A helical protein surface that mixes hydrocarbon with polar and charged groups poses a chemical problem. A binder must cover the greasy parts, yet any polar group it buries gives up water and needs a new partner. The target here was a MarR family transcriptional regulator from Bacillaceae, and the binder was a 68-residue miniprotein with three helices. Structures were modelled, and whether a mutation strengthened, weakened or preserved binding was decided by computation rather than measurement.

Target sequence: MKIELGITYPQYLVLLVLWEKEKISVKGLGEELYLDSGTLTPVLKRLEERGLIIRERSKEDERSVIITLTTEGNEFKEKVTLIPNAVFDKTGCNEEEIQSYNKSIRNLLNMLTSEQ

Starting binder: MPKIKKPTKANREEARRIARSFRSRAKEPISLEEAAELLLMNVAHSEGGPWRHRDLAAAGQLIIEAVQ

Predicted starting complex, target first:
């Protein structure tokens, strides 16, 4: 997965936000993902190095850095549709086995995010 | 504000068990962290629950830390 797509989980989450919001400030992105700037800066640098995003100072507020998708970054949305195929290819798990892993991970996520 | 719970010992053990199982299926060696990341990206991609981006980030990060 990482080898074929070339992104980490934090990088993927940044892209998910951008595909939904089109553009966002670095501050806004940190608020959206619960990540501080020390964690975000390296993630954004790697995405920029890959040509997937652009970081620019806002014309309206020079203290604000705005993150936008490049054409390649927007098109990368289509590559992540291959995540299930990459899981399958890397492991040979059939669809039922993959769904079992998904269920187990969802259960953990629910335990950590749900209220009793 | 979303409420993210601290993983229990049992939660951490389950995260490691899942990651080890998935890693054991990999055709080429991967770390437990990579196994957890791949599984989390697959769940995030396939949908769709009530999770928001910040919930996925916070809860997923705790799972990744649990397998390190």
């Amino acid at each position: 997965m990482k080898i074929e797509l070339g992104i980490t989980y934090p990088q993927y989450l940044v892209l998910l936000v951008l595909w939904e919001k089109e553009k966002i400030s670095v501050k806004g992105l940190g608020e959206e993902l619960y990540l501080d700037s020390g964690t975000l800066t390296p993630v954004l640098k790697r995405l920029e190095e890959r040509g997937l995003i652009i970081r620019e100072r806002s014309k309206e507020d020079e203290r604000s850095v705005i993150i936008t998708l490049t054409t390649e970054g927007n098109e990368f949305k289509e590559k992540v549709t291959l995540i299930p195929n990459a899981v399958f290819d890397k492991t040979g798990c059939n669809e039922e086995e993959i769904q079992s892993y998904n269920k187990s991970i969802r259960n953990l996520l629910n335990m950590l995010t749900s209220e009793q | 504000m979303p409420k993210i719970k601290k993983p229990t010992k049992a939660n951490r053990e389950e995260a490691r068990r899942i990651a080890r199982s998935f890693r054991s299926r990999a055709k080429e060696p991967i770390s437990l962290e990579e196994a957890a990341e791949l599984l989390l990206m697959n769940v995030a991609h396939s949908e769709g629950g009530p999770w928001r981006h910040r919930d996925l980030a916070a809860a997923g990060q705790l799972i990744i830390e649990a397998v390190q």

Design 1 made H53P in the binder's third helix, where histidine rested against target L16 and V17. For binding to the target, the mutation was predicted to be inconsequential. Proline touched the same pair, suggesting that a small nonpolar ring could substitute. The starting binder remained the running best.

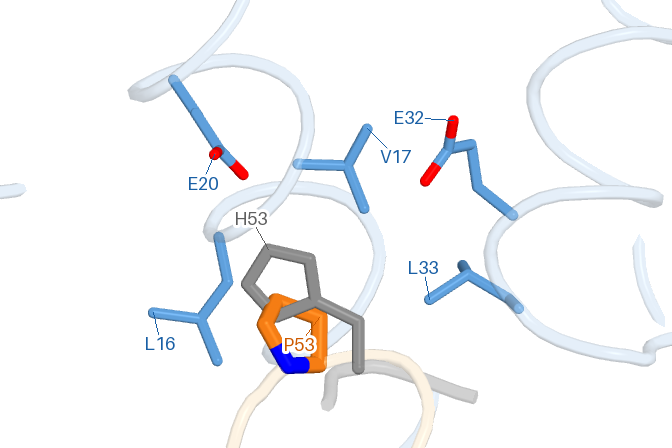
H53P near target L16, V17 and E20, with the old side chain gray, the new one orange and target residues blue. In every panel, a dashed line is a polar contact in that particular model; the description keeps to bonds found in a majority of the models.

Design 2 combined D55N and L56F in the third helix. D55 grazed target T113, while L56 lay against target L13 and hydrogen-bonded through its backbone to Y9. The computed binding outlook was neutral. N55 stayed peripheral and F56 exchanged the leucine's partners for target L109, perhaps an even trade. Neither was kept.

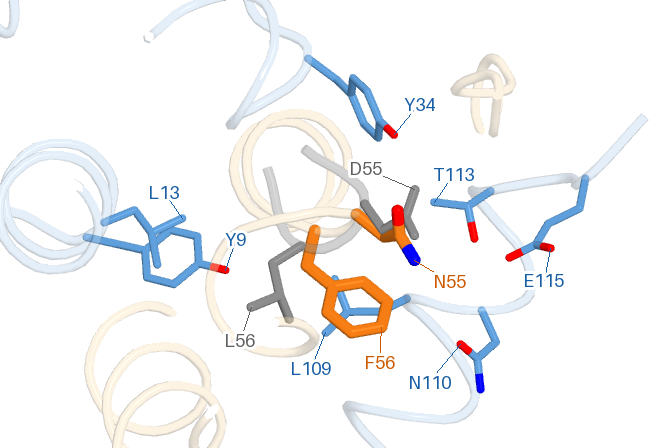
L56F and D55N among target residues including Y9, L13, L109 and T113.

Design 3 paired I4N, in the opening loop, with E34G, in the second helix. I4 brushed target L112 and T113, and binder E34 had no lasting partner. The predicted effect on binding was neutral. N4 made no stable contact and G34 only skimmed target I3, so there was probably little at stake. Both were dropped.

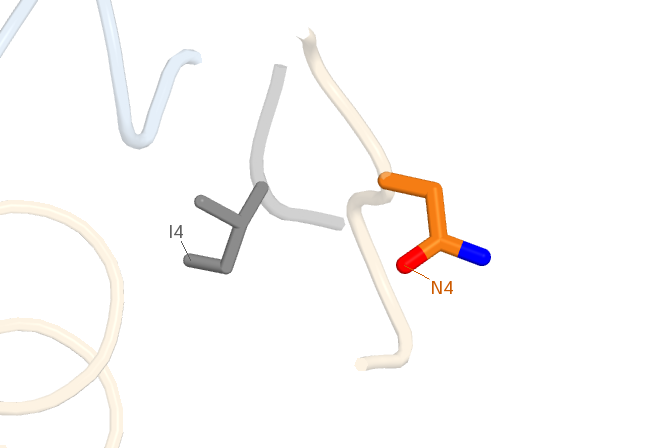
I4N, with the old binder laid onto the new pose and no target residue near enough to draw.

Design 4 introduced H45E in the second helix and L62I in the third. H45 hydrogen-bonded to the backbone of target V80 and touched T81, I83 and P84, while L62 hardly reached target L112. The model judged the pair favorable. E45 hydrogen-bonded to target Y12 and lay against Y12, V80, I83 and P84, and I62 settled onto L112. A carboxylate suits a tyrosine hydroxyl and isoleucine suits a leucine, so either could have helped. This became the running best.

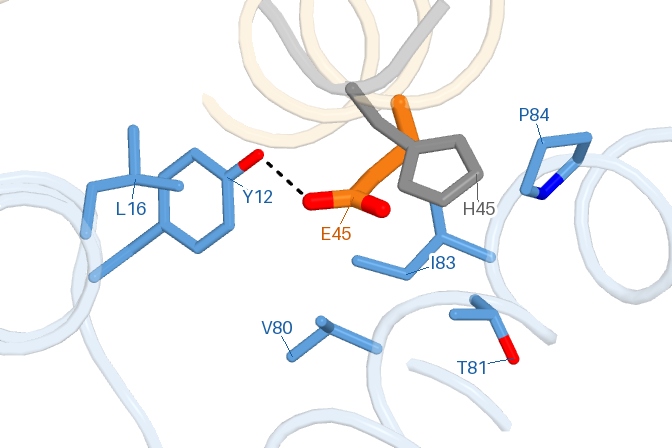
H45E beside target Y12, V80, T81, I83 and P84.

Design 5 tried A15V in the first helix, where alanine grazed target L108, and I62F, where isoleucine contacted target L112. The modelled consequence for complex formation was negligible. V15 reached L108 properly and F62 stayed on L112, but extra bulk along this edge apparently bought nothing. Neither was retained.

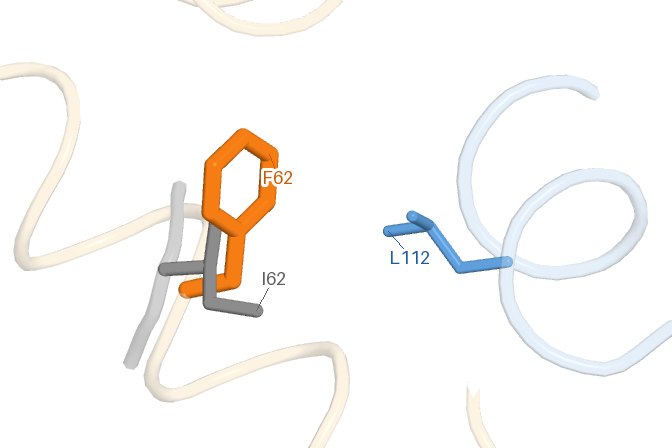
I62F next to target L112.

Design 6 made E45I, replacing the glutamate that bonded to target Y12 and touched V80, I83 and P84. Predicted affinity fell below the running best. Isoleucine contacted only V80. It was probably too short to span the site, and it could not accept the tyrosine's hydrogen bond. E45 stayed.

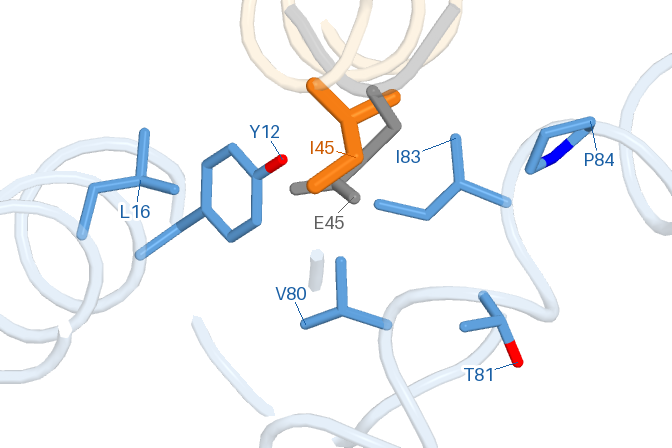
E45I with target Y12, V80, I83 and P84.

Design 7 made F22Y in the first helix, where phenylalanine sat against target V87, T91 and Y101. The mutation was predicted to matter little for binding. Tyrosine kept T91 and Y101, exchanged V87 for C93 and made a backbone hydrogen bond to Y101. The shared aromatic ring seemed to do the work, and F22 was left in place.

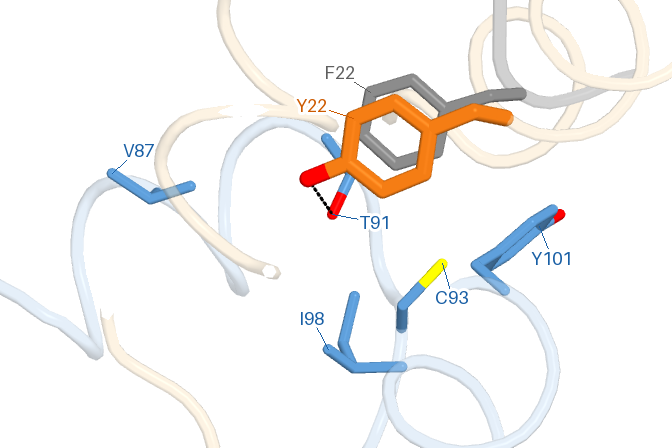
F22Y among target V87, T91, C93 and Y101.

Design 8 made N42L in the second helix. Asparagine touched target V87 and hydrogen-bonded to N102. The computed binding outlook was positive. Leucine gave up that bond but nestled against target P84, V87 and I98. These neighbors are all nonpolar, so hydrocarbon probably suited them better than an amide that was costly to strip of water. N42L joined the running best.

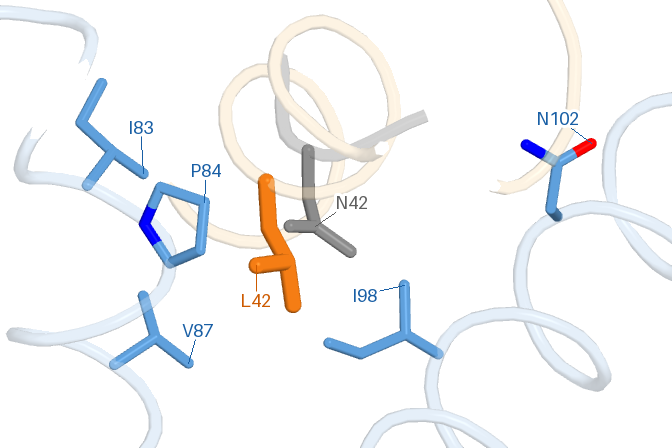
N42L among target P84, V87, I98 and N102.

Design 9 combined R17L, in the first helix, with H53D. R17 skimmed target S104, while H53 now lay on target L16, V17 and E20 and hydrogen-bonded to E20. The predicted effect on binding was detrimental. Neither new residue held a contact. Aspartate would be a poor neighbor for two hydrocarbon side chains and a glutamate, which made it the likelier cause, although it was not tested alone. Both were discarded.

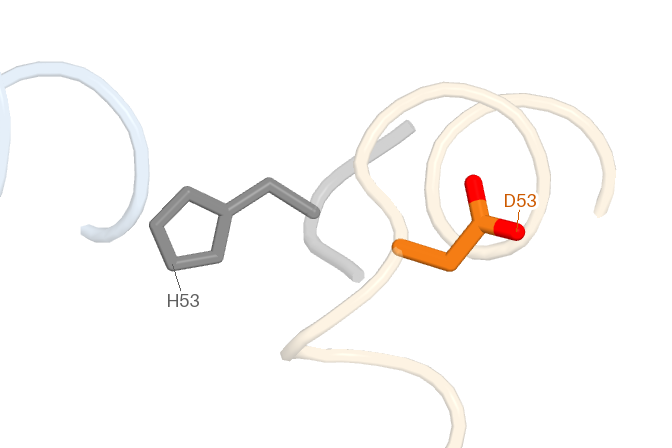
H53D, with the old binder superimposed on the new pose and no target residue within drawing range.

Design 10 made L38I in the second helix, where leucine touched target I3 and V87. The model found essentially no effect. Isoleucine kept I3 and exchanged V87 for target M1, plausibly one greasy contact for another. The running best was unchanged.

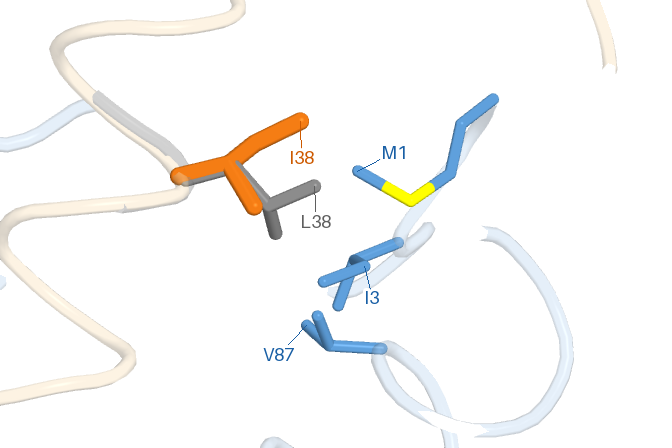
L38I near target M1, I3 and V87.

Design 11 paired F22Y with A59G in the third helix. F22 contacted target V87, C93 and Y101, and A59 brushed target I105 and L109. The modelled consequence for complex formation was a loss. Y22 touched T91 and Y101, while G59 made only glancing contacts. Since F22Y alone had been neutral on an earlier binder, suspicion fell on glycine, which tends to destabilize helices. Neither was carried forward.

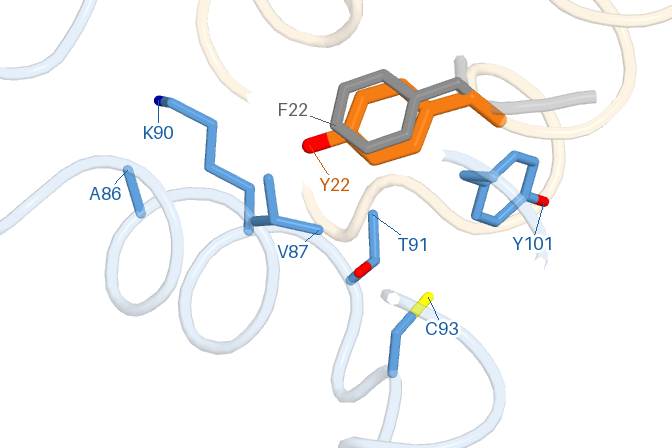
F22Y with target V87, T91, C93 and Y101.

Design 12 introduced I18F, in the first helix, and L42F. I18 touched target S104, and L42 lay against target P84, V87 and I98. Predicted affinity dropped far below the running best. F18 reached S104, I105 and L108, while F42 kept P84 and I98, lost V87 and met F88 and N102. Despite the added contacts, one or both rigid rings may have crowded the interface. The pair was rejected.

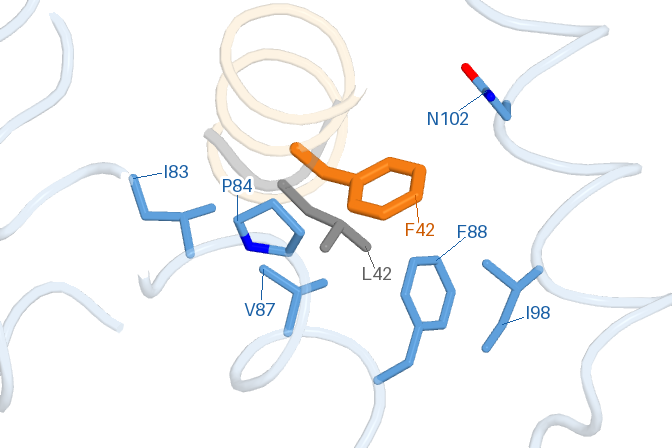
L42F among target P84, V87, F88, I98 and N102.

Design 13 made I18Y alone, again replacing the isoleucine on target S104. For binding, this was predicted to be inconsequential, and it was not kept. Tyrosine simply touched S104 too. Room for a ring here pointed toward L42F as the trouble in design 12, without proving it.

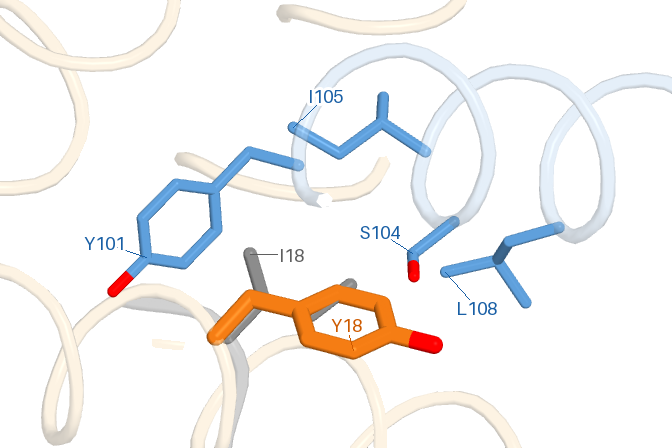
I18Y near target Y101, S104, I105 and L108.

Design 14 combined L38I and H53P. L38 touched target I3 and V87, and H53 lay on target L16, V17 and E20, hydrogen-bonding to the last. The computed binding outlook was positive. I38 contacted target M1, and P53 kept all three neighbors without the hydrogen bond. Elsewhere, binder W51 gained a hydrogen bond to target N102 and binder L56 reached Y12. Each mutation had been neutral alone, H53P on the starting binder, and their own contacts did not explain the joint gain. Both entered the running best.

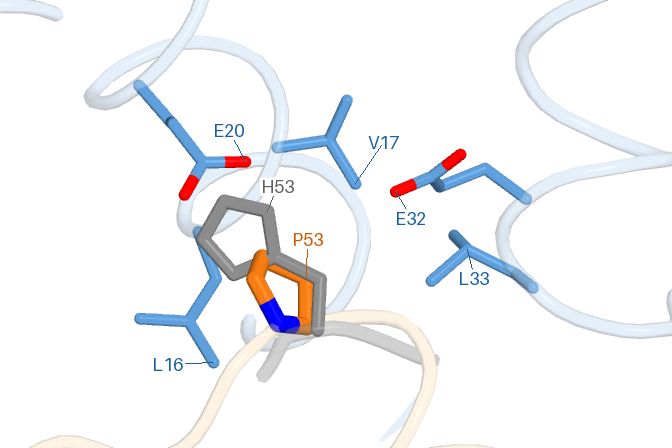
H53P beside target L16, V17 and E20.

Design 15 made E45R, reversing the charge of the residue that bonded to target Y12 and touched V80, I83 and P84. The predicted effect on binding was severely detrimental. Arginine bonded to the backbone of target T81 and touched T81 and P84, abandoning Y12, V80 and I83. A long, positive hydrogen-bond donor apparently could not sit where the carboxylate had. E45 remained.

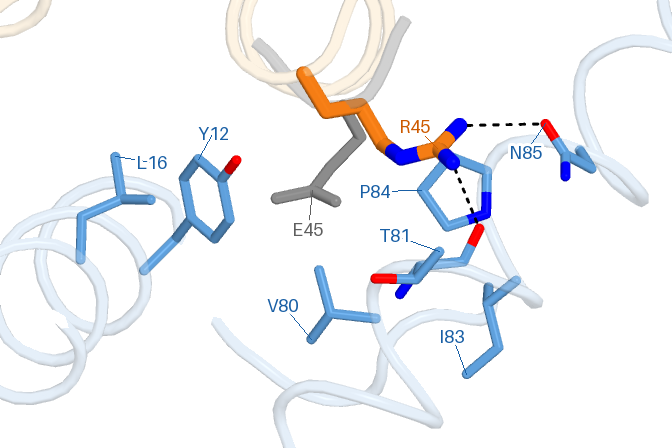
E45R with target Y12, V80, T81, I83 and P84.

Design 16 paired E45Q with A58K in the third helix. E45 held its usual place against target Y12, and A58 touched target Y34. The model judged the pair unfavorable. Q45 preserved all the glutamate's contacts, and K58 touched Y34 and L109, while binder L56 lost target Y12 and L13. A neutral amide may have bonded more weakly to the tyrosine, or lysine may have disturbed its nonpolar surroundings. The two could not be separated, and neither was kept.

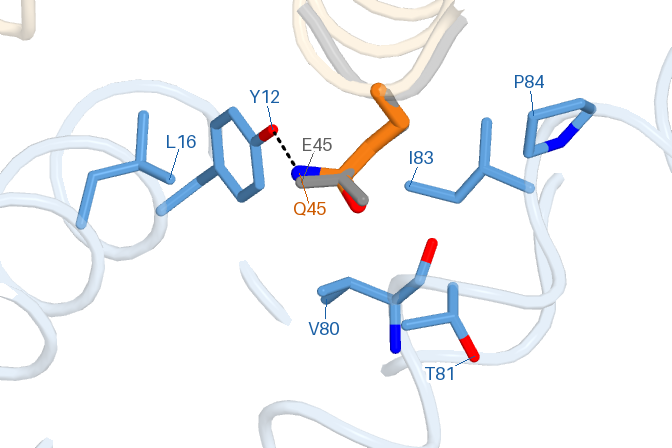
E45Q beside target Y12, V80, I83 and P84.

Design 17 made two loop mutations, E28D and E47Q. E28 had no regular partner, while E47 lay against the like-charged target E95 and made a backbone hydrogen bond to Q99. The modelled consequence for complex formation was no real difference. D28 grazed target M1, and Q47 made backbone hydrogen bonds to E95 and Q99. Water may already have screened the repulsion that glutamine removed. Neither was adopted.

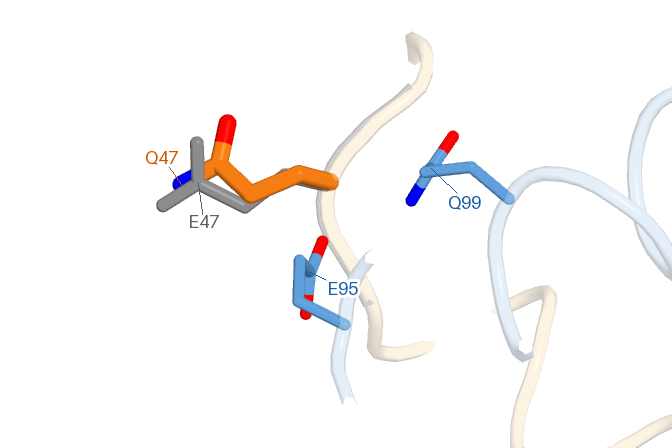
E47Q near target E95 and Q99.

The best overall was design 14, carrying L38I, N42L, H45E, H53P and L62I. It was predicted to bind far better than the starting binder, with a confidently modelled interface.

Final binder: MPKIKKPTKANREEARRIARSFRSRAKEPISLEEAAEILLMLVAESEGGPWRPRDLAAAGQIIIEAVQ

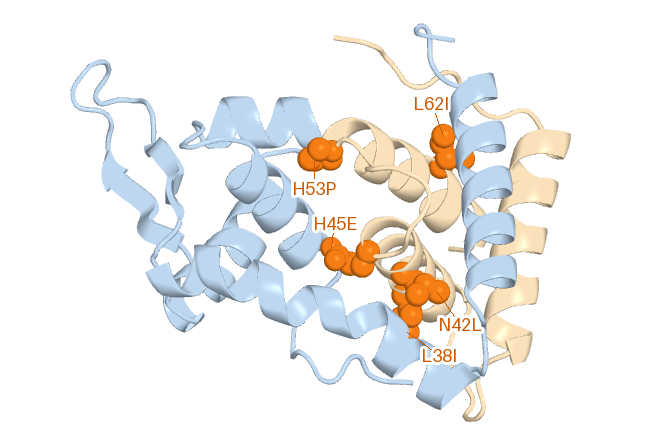
The whole final complex, with the target pale blue, the binder pale orange and side chains that differ from the start as orange spheres.

The predictions favor a largely nonpolar interface with a few well-placed polar groups, centered on the binder's second helix. Position 42 preferred leucine against target P84, V87 and I98. Position 45 did best with glutamate, bonding to target Y12 while lying along V80, I83 and P84. Around these, the models favored an aromatic ring at 22 against target Y101, and accommodated proline at 53 on target L16 and V17 and isoleucines at 38 and 62. Binder R25 and R54, never mutated, formed salt bridges with target E97 and E32.

The predictions argue most directly against arginine or isoleucine at 45. With less certainty, because each came with a second mutation, they discourage phenylalanine at 42, aspartate at 53, glycine at 59, and glutamine at 45 together with lysine at 58. Extra bulk at 15, 18 or 62 offered no predicted gain.